Interviewer: The target is a DUF6033 family protein from Campylobacter, possibly just one domain of it: MSIKAMGNIGSEKLYVSENAYNFAKSQNFEKTGKNELLMDLSSKFSNLKIGIGTQPGGQGHGNVAISPRILQKMANDPAEREKYEALLYDLNELKPLTHDWFGGKIVASGTIINDDGSVSGWSIGQSGDAKEQKSATQKLLEELEKLQEKRRLEKQKEKNKDNLLDVKI

The starting design is a 79-residue minibinder: MRLILRFTEDIEIDVDISILPPGQYLQIETVVPDPNGRVRVVVYVFPESPDEAVVIVEYFPEGGEDPDVEVEVEVVRRQ

This is the structural model for those sequences.
Amino acid sequence: MSIKAMGNIGSEKLYVSENAYNFAKSQNFEKTGKNELLMDLSSKFSNLKIGIGTQPGGQGHGNVAISPRILQKMANDPAEREKYEALLYDLNELKPLTHDWFGGKIVASGTIINDDGSVSGWSIGQSGDAKEQKSATQKLLEELEKLQEKRRLEKQKEKNKDNLLDVKI
Amino acid sequence: MRLILRFTEDIEIDVDISILPPGQYLQIETVVPDPNGRVRVVVYVFPESPDEAVVIVEYFPEGGEDPDVEVEVEVVRRQ
Repeated sequence: MSIKAMGNIGSEKLYVSENAYNFAKSQNFEKTGKNELLMDLSSKFSNLKIGIGTQPGGQGHGNVAISPRILQKMANDPAEREKYEALLYDLNELKPLTHDWFGGKIVASGTIINDDGSVSGWSIGQSGDAKEQKSATQKLLEELEKLQEKRRLEKQKEKNKDNLLDVKI
Repeated sequence: MRLILRFTEDIEIDVDISILPPGQYLQIETVVPDPNGRVRVVVYVFPESPDEAVVIVEYFPEGGEDPDVEVEVEVVRRQ
């Protein structure tokens, strides 16, 4: 499956499927109103639950929150709408994961189009057996350690610059 | 919870985890720009450990789907 560059959203290049690219390029978007646009998007992308906002949340899969600023930008600018509709096309076709890579069941997921145009994904998972003594954090760290060791053995020849993470809560 | 991730520019993630039931966790993922490709940042937050986040950083070549660079993992505690 090939991917296509679709311009930028925020400060990031947008890559979409060939089908999404062709879909978006075949449209003749015109300026519209924000409310009319939202109704059209919801009708067009029927697997998605599209709302206005920038926070994770929602039931089940297919949740999409679009910042009011970006929704207005799409309504006013067909070129911007083209890019985001290509993204929404791929999200509408996406089969949601039922489990994460370390065994937790994914009970909800969604996508956020932020004020700056960037895109974030979220999911809410549930640990397996409720009687399990290990914390979800500890289980995640154990599985990550296995993954990192496996990747280290496979990629010993490759050299990468380290990025130092400084995270404050 | 507010997380500030330091890359070429600071990235701030603000998450309200107060409504997550026990036994559930929130994962948030975003892609950030990098001069040599893409960086995907994945943050896991668990309500049982509200002072902690697990941050996973994956480096991808431009246009690629599979990471072919080192994955960095850090457990960060609230200060």

How does it sit?

Designer: All structures and outcomes here are computed, so experiments could tell a different story. The binder's third strand pairs with a target strand, its Y25, Q27 and E29 making backbone hydrogen bonds to the target's G125, S123 and G121. Binder residues F46, V54, I56 and V73 lie along a target helix bearing L140 and L144, while L3, F7, V55 and V57 meet the target's tail at L165, V167 and I169.

Interviewer: Take the mutation V31I. The binder's V31, in the third strand, rests against the target's E12. What happens?

Designer: It is predicted to be tolerated. Isoleucine touches the same glutamate, and its extra carbon finds no new partner. The starting design remains the running best.

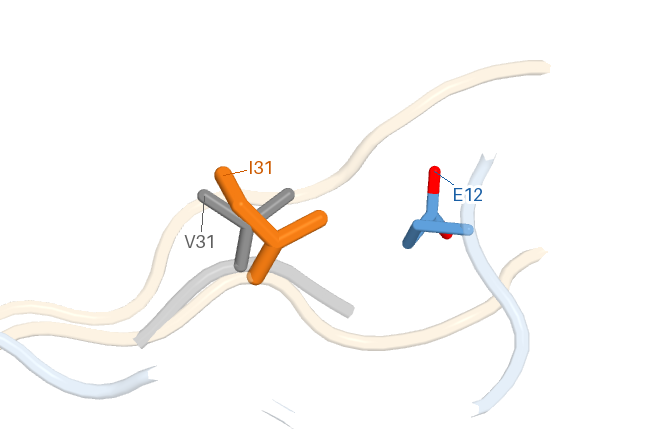
V31I beside the target's E12, with the old side chain gray, the new one orange and target residues blue. The close-ups each come from a single predicted structure, whose polar contacts are dashed; the text counts only contacts that most of the models share.

Interviewer: In the same strand, L26 nestles against the target's P56 and W122. What about L26N?

Designer: Predicted binding is far weaker, and the mutation is dropped. The model cannot place this binder with confidence, so there are no new contacts to describe. Proline and tryptophan offer largely nonpolar surfaces, which a short, polar asparagine probably covers poorly.

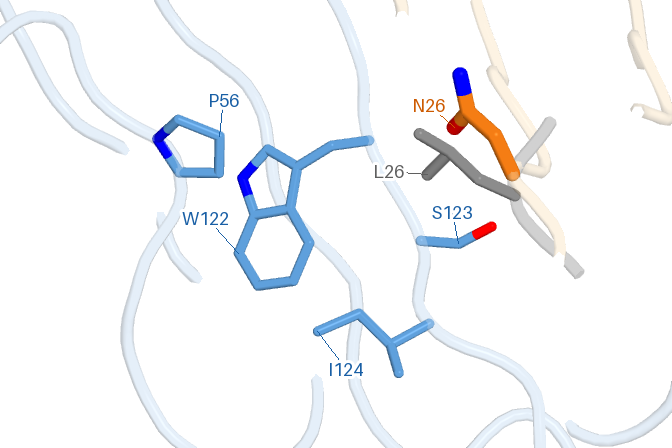
L26N with the target's P56, W122, S123 and I124.

Interviewer: E48, in the fourth strand, has no consistent contact with the target. How does E48K fare?

Designer: This design is more likely to bind, by the model, and becomes the running best. K48 hydrogen-bonds to T137 on the target helix, and the pose shifts. The binder's I13 reaches the target's P56, and its D10 comes against the target's D116 despite their like charges. Some contacts go, including the binder's T30 hydrogen bond to the target's V119 backbone. The gain could come from the new bond, the charge reversal or the altered seating.

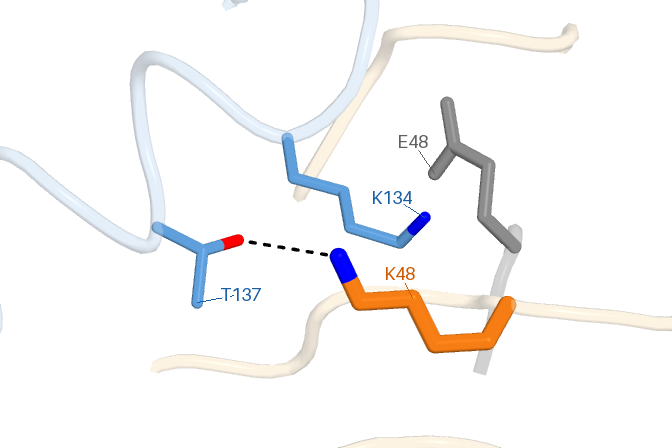
E48K with the target's K134 and T137.

Interviewer: With K48 in place, consider Q27K. Q27 pairs through its backbone with the target's S123.

Designer: Predicted binding is about the same, so Q27 stays. Lysine keeps the pairing and adds a salt bridge to the target's D100. Such bridges compete with water, which may explain the lack of benefit.

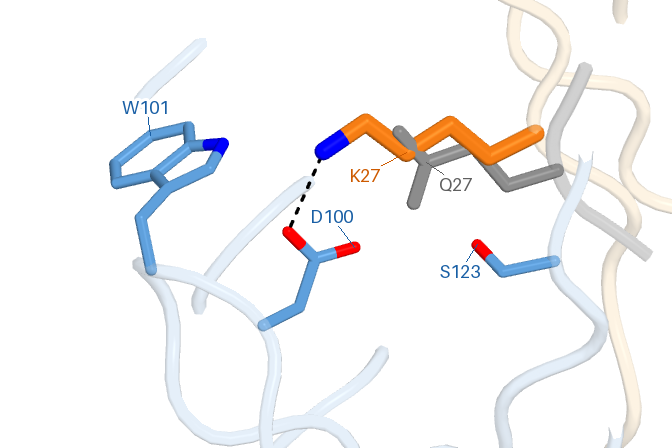
Q27K with the target's D100, W101 and S123.

Interviewer: What does L26Q do to the running best, where leucine still meets the target's P56 and W122?

Designer: It is predicted to be severely damaging, and leucine stays. Glutamine leaves both partners and touches the target's I124 instead. The pose shifts, and the binder's M1 loses the target's I169. Glutamine is longer than asparagine yet also fares badly, which points to polarity as the likely problem.

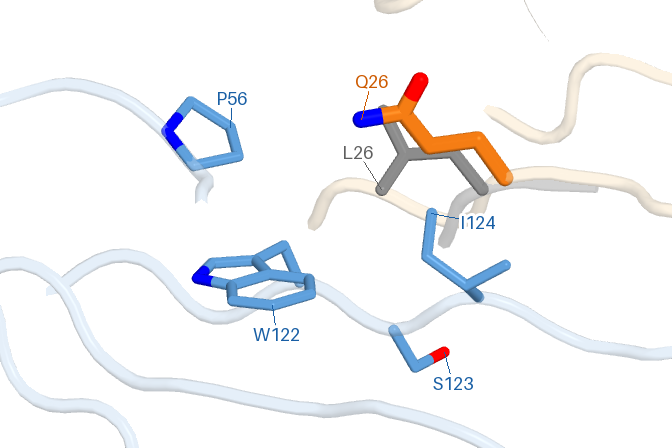
L26Q with the target's P56, W122, S123 and I124.

Interviewer: The binder's loop residue D68 forms a salt bridge with the target's R151. And D68Q?

Designer: The model finds it about as likely to bind, and it is not kept. The neutral glutamine has no lasting partner, and the binder's Y44 and R78 lose touch with the target's F102 and I169, respectively. The bridge appears dispensable.

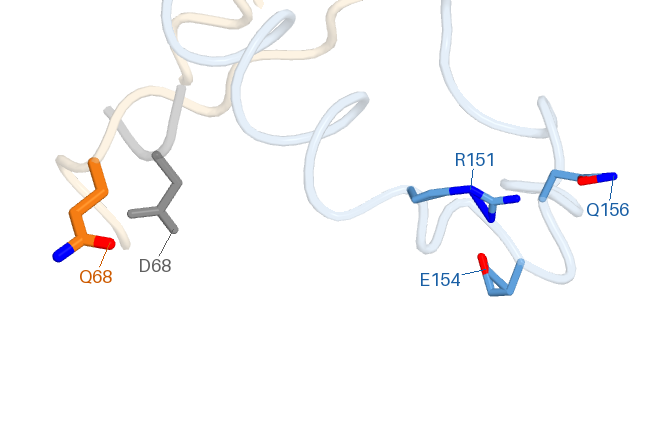
D68Q with the target's R151, E154 and Q156.

Interviewer: G23, in the loop before the third strand, makes a backbone hydrogen bond with the target's S127. What comes of G23S?

Designer: There is little change in predicted binding, so glycine remains. Serine preserves that bond and adds another to S127. A small side chain seems to fit, without the added bond counting for much.

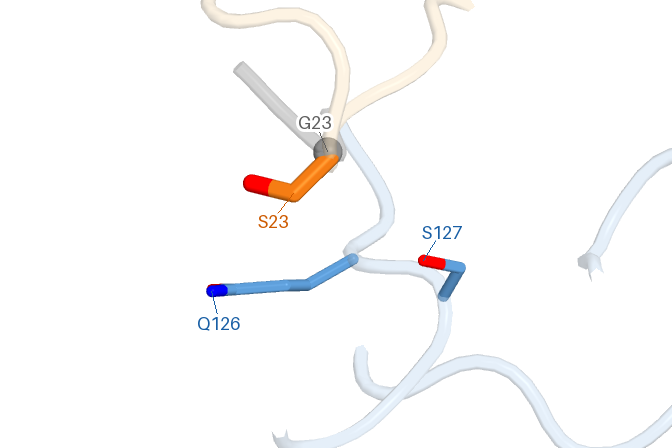
G23S with the target's Q126 and S127.

Interviewer: R38, in the fourth strand, lies against the target's E12 and forms a salt bridge with it. How about R38K?

Designer: The swap is predicted to be tolerated, leaving the running best unchanged. Lysine keeps both interactions, so either positive side chain apparently serves.

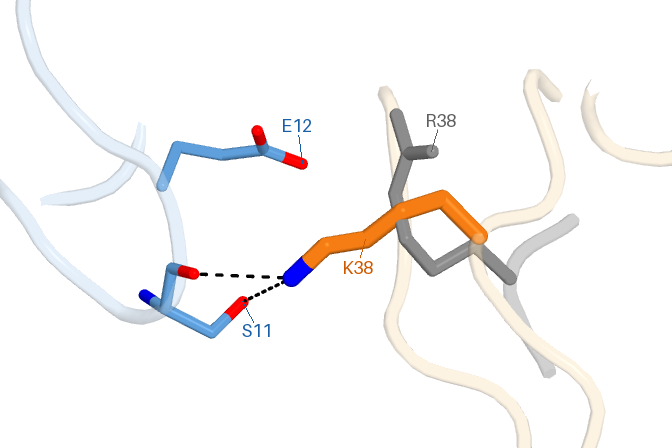
R38K with the target's S11 and E12.

Interviewer: Now Q27F, where glutamine has its backbone pairing with the target's S123?

Designer: Predicted binding holds level, and the mutation is left behind. Phenylalanine keeps the pairing but gains no partner, while the binder's R78 loses the target's I169. Since glutamine, lysine and phenylalanine perform alike, this position probably contributes mainly through its backbone.

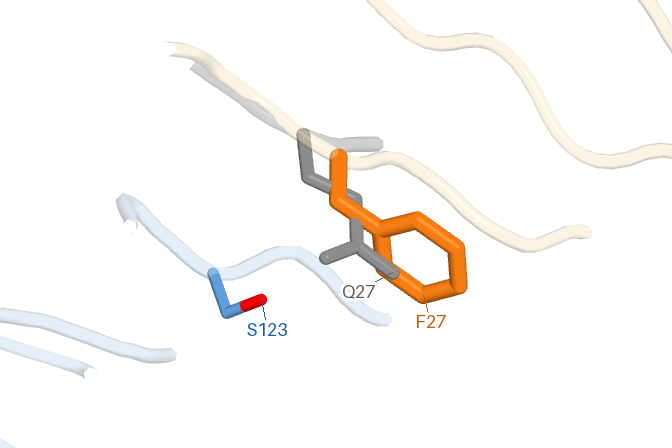
Q27F with the target's S123.

Interviewer: The binder's Y25 hydrogen-bonds to the target's D100, touches F102, G125 and Q126, and pairs with the G125 backbone. What does Y25W bring?

Designer: It is neither more nor less likely to bind, by the model, so tyrosine stays. Tryptophan loses the D100 bond, keeps the rest and reaches the target's G104. The binder's Y59 also gains a hydrogen bond to the target's L165 backbone. Either the gains offset the loss, or the tyrosine hydroxyl matters little.

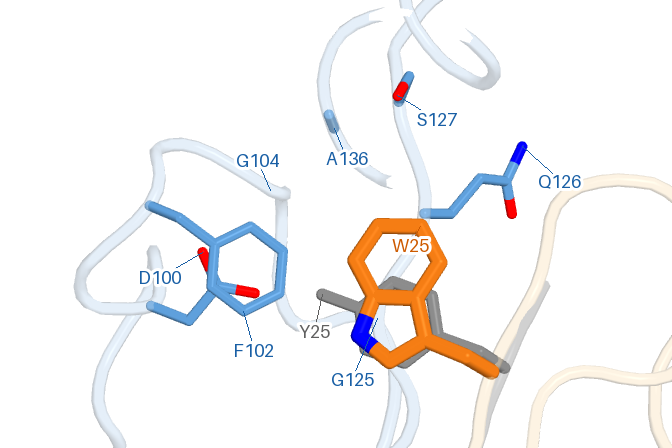
Y25W with the target's D100, F102, G104, G125 and Q126.

Interviewer: In the sixth strand, V71 touches Q148 on the target helix. What is the result of V71Y?

Designer: It is predicted to be tolerated, but is not carried forward. The larger ring spans the target's L144 as well as Q148. There seems to be room for bulk here, with no evident reward.

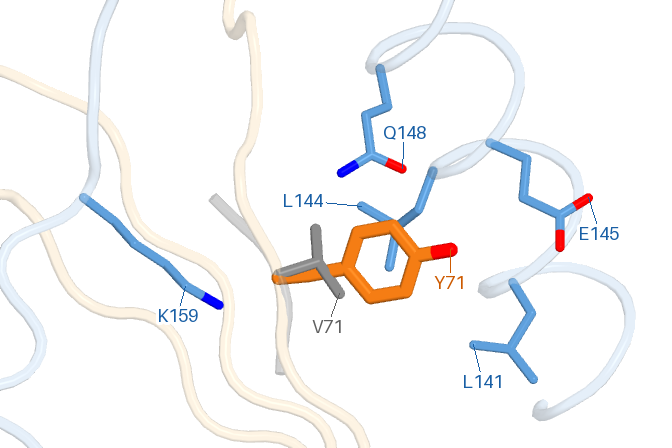
V71Y with the target's L141, L144, E145 and Q148.

Interviewer: The binder's loop residue D10 sits against the target's D116, negative beside negative. How does D10G turn out?

Designer: Predicted binding barely moves, and D10 is retained. Glycine removes the like-charge pairing and makes backbone hydrogen bonds with the target's D115 and D116. However, the binder's Y44 and R78 lose the target's F102 and I169. Those losses, or glycine's flexibility, may cancel any gain, or the repulsion may simply be mild.

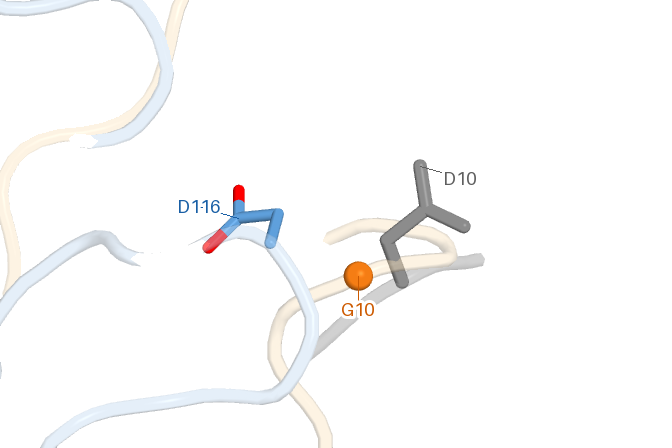
D10G with the target's D116.

Interviewer: What about L26F, replacing the leucine that rests on the target's P56 and W122?

Designer: It is predicted to be advantageous, and joins E48K in the new running best. Phenylalanine keeps both partners. The binder's E12 and D14 gain backbone hydrogen bonds to the target's Q55, and its I28 meets the target's S120, though its I13 loses the target's I112. A broad aromatic ring probably fits the proline and tryptophan better than leucine does. A preference for nonpolar surface would also explain the large predicted losses with asparagine and glutamine.

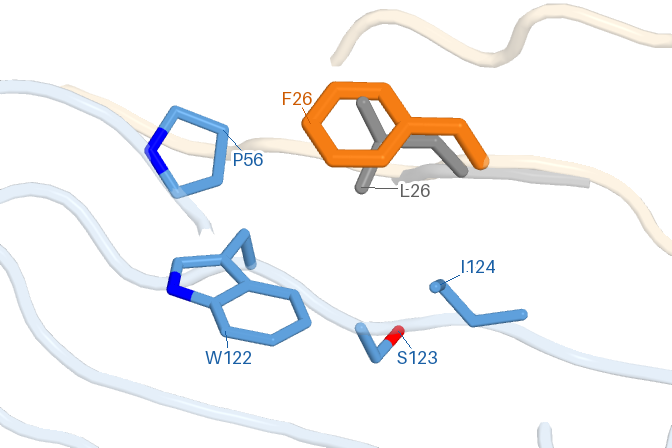
L26F with the target's P56, W122, S123 and I124.

Interviewer: On that design, E70 in the sixth strand has no regular target partner. What follows from E70V?

Designer: The model rates it about equally likely to bind, so the running best stands. Valine settles against the target's L144 and Q148, and the binder's P67 reaches the target's L147. Meanwhile the binder's V71 loses L144 and its V76 loses the target's I169. This looks like a trade of contacts.

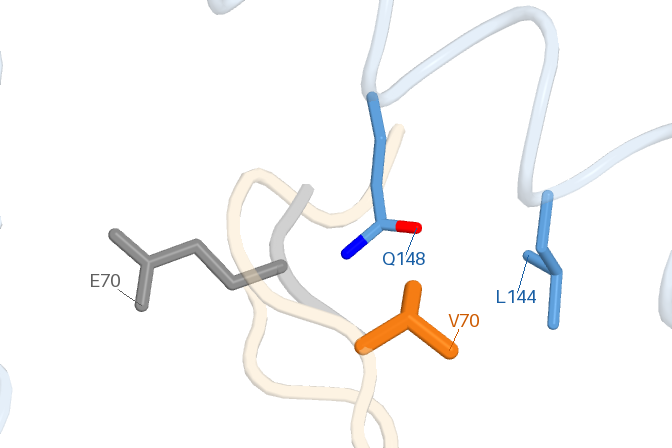
E70V with the target's L144 and Q148, the old binder laid onto the new pose.

Interviewer: The binder's P67 lies in a loop, with no persistent target contact in the running best. And P67A?

Designer: It is predicted to be tolerated, and is not adopted. Alanine finds no partner either, and the loop does not appear to need proline's rigidity.

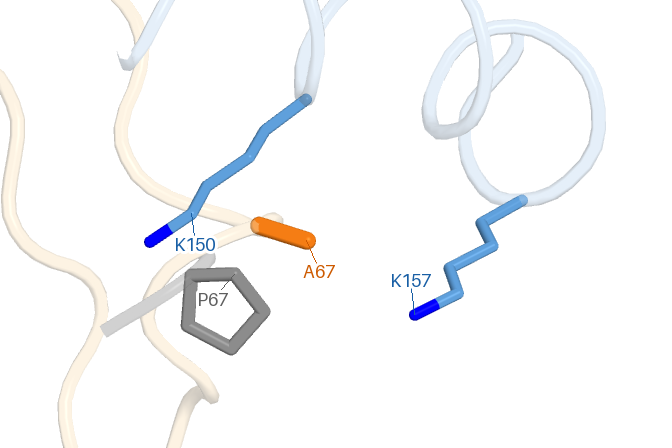
P67A with the target's K150 and K157.

Interviewer: E70D shortens the binder glutamate that lacks a regular partner. What does that do?

Designer: Predicted binding is essentially unchanged, so E70 remains. Aspartate forms a salt bridge with the target's K161. With glutamate, valine and aspartate all comparable, this position seems to have little influence.

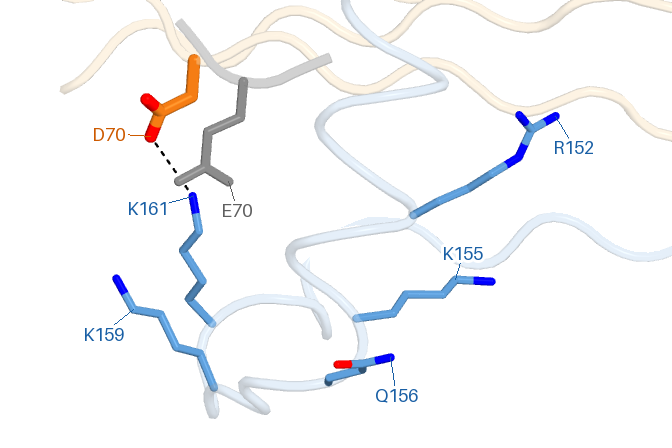
E70D with the target's K155, Q156, K159 and K161.

Interviewer: Which design is best overall?

Designer: L26F/E48K. Its predicted binding is far stronger than that of the start, and the model is confident in the interface. Its sequence is: MRLILRFTEDIEIDVDISILPPGQYFQIETVVPDPNGRVRVVVYVFPKSPDEAVVIVEYFPEGGEDPDVEVEVEVVRRQ

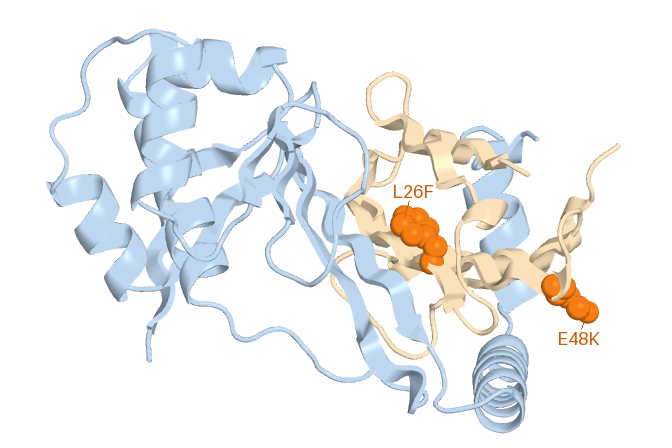
The whole final complex, with the target pale blue, the binder pale orange and the side chains of L26F/E48K as orange spheres.

Interviewer: What does this target want from a binder?

Designer: The predictions favor a strand whose positions 25, 27 and 29 pair with the target's G125, S123 and G121. Binder position 26 is the clearest side-chain requirement: it should be hydrophobic against the target's P56 and W122, with phenylalanine the best of those tried. Position 25 accepts tyrosine or tryptophan, and 27 is permissive. Lysine is favored over glutamate at 48, although its bond to the target's T137 does not persist in the final complex, so the reason is uncertain.

The binder's Y44, F46 and I56 cover the target helix around L140, and its L5, F7, V43 and V57 hold the tail at the target's L165 and V167. These contacts suggest keeping aromatic or aliphatic side chains there, though no mutation tests them.

The main thing to avoid is a polar residue such as asparagine or glutamine at 26. Nor should an added contact be taken for progress, since new salt bridges at binder positions 27 and 70, another hydrogen bond at 23 and more bulk at 71 all leave predicted binding about where it is.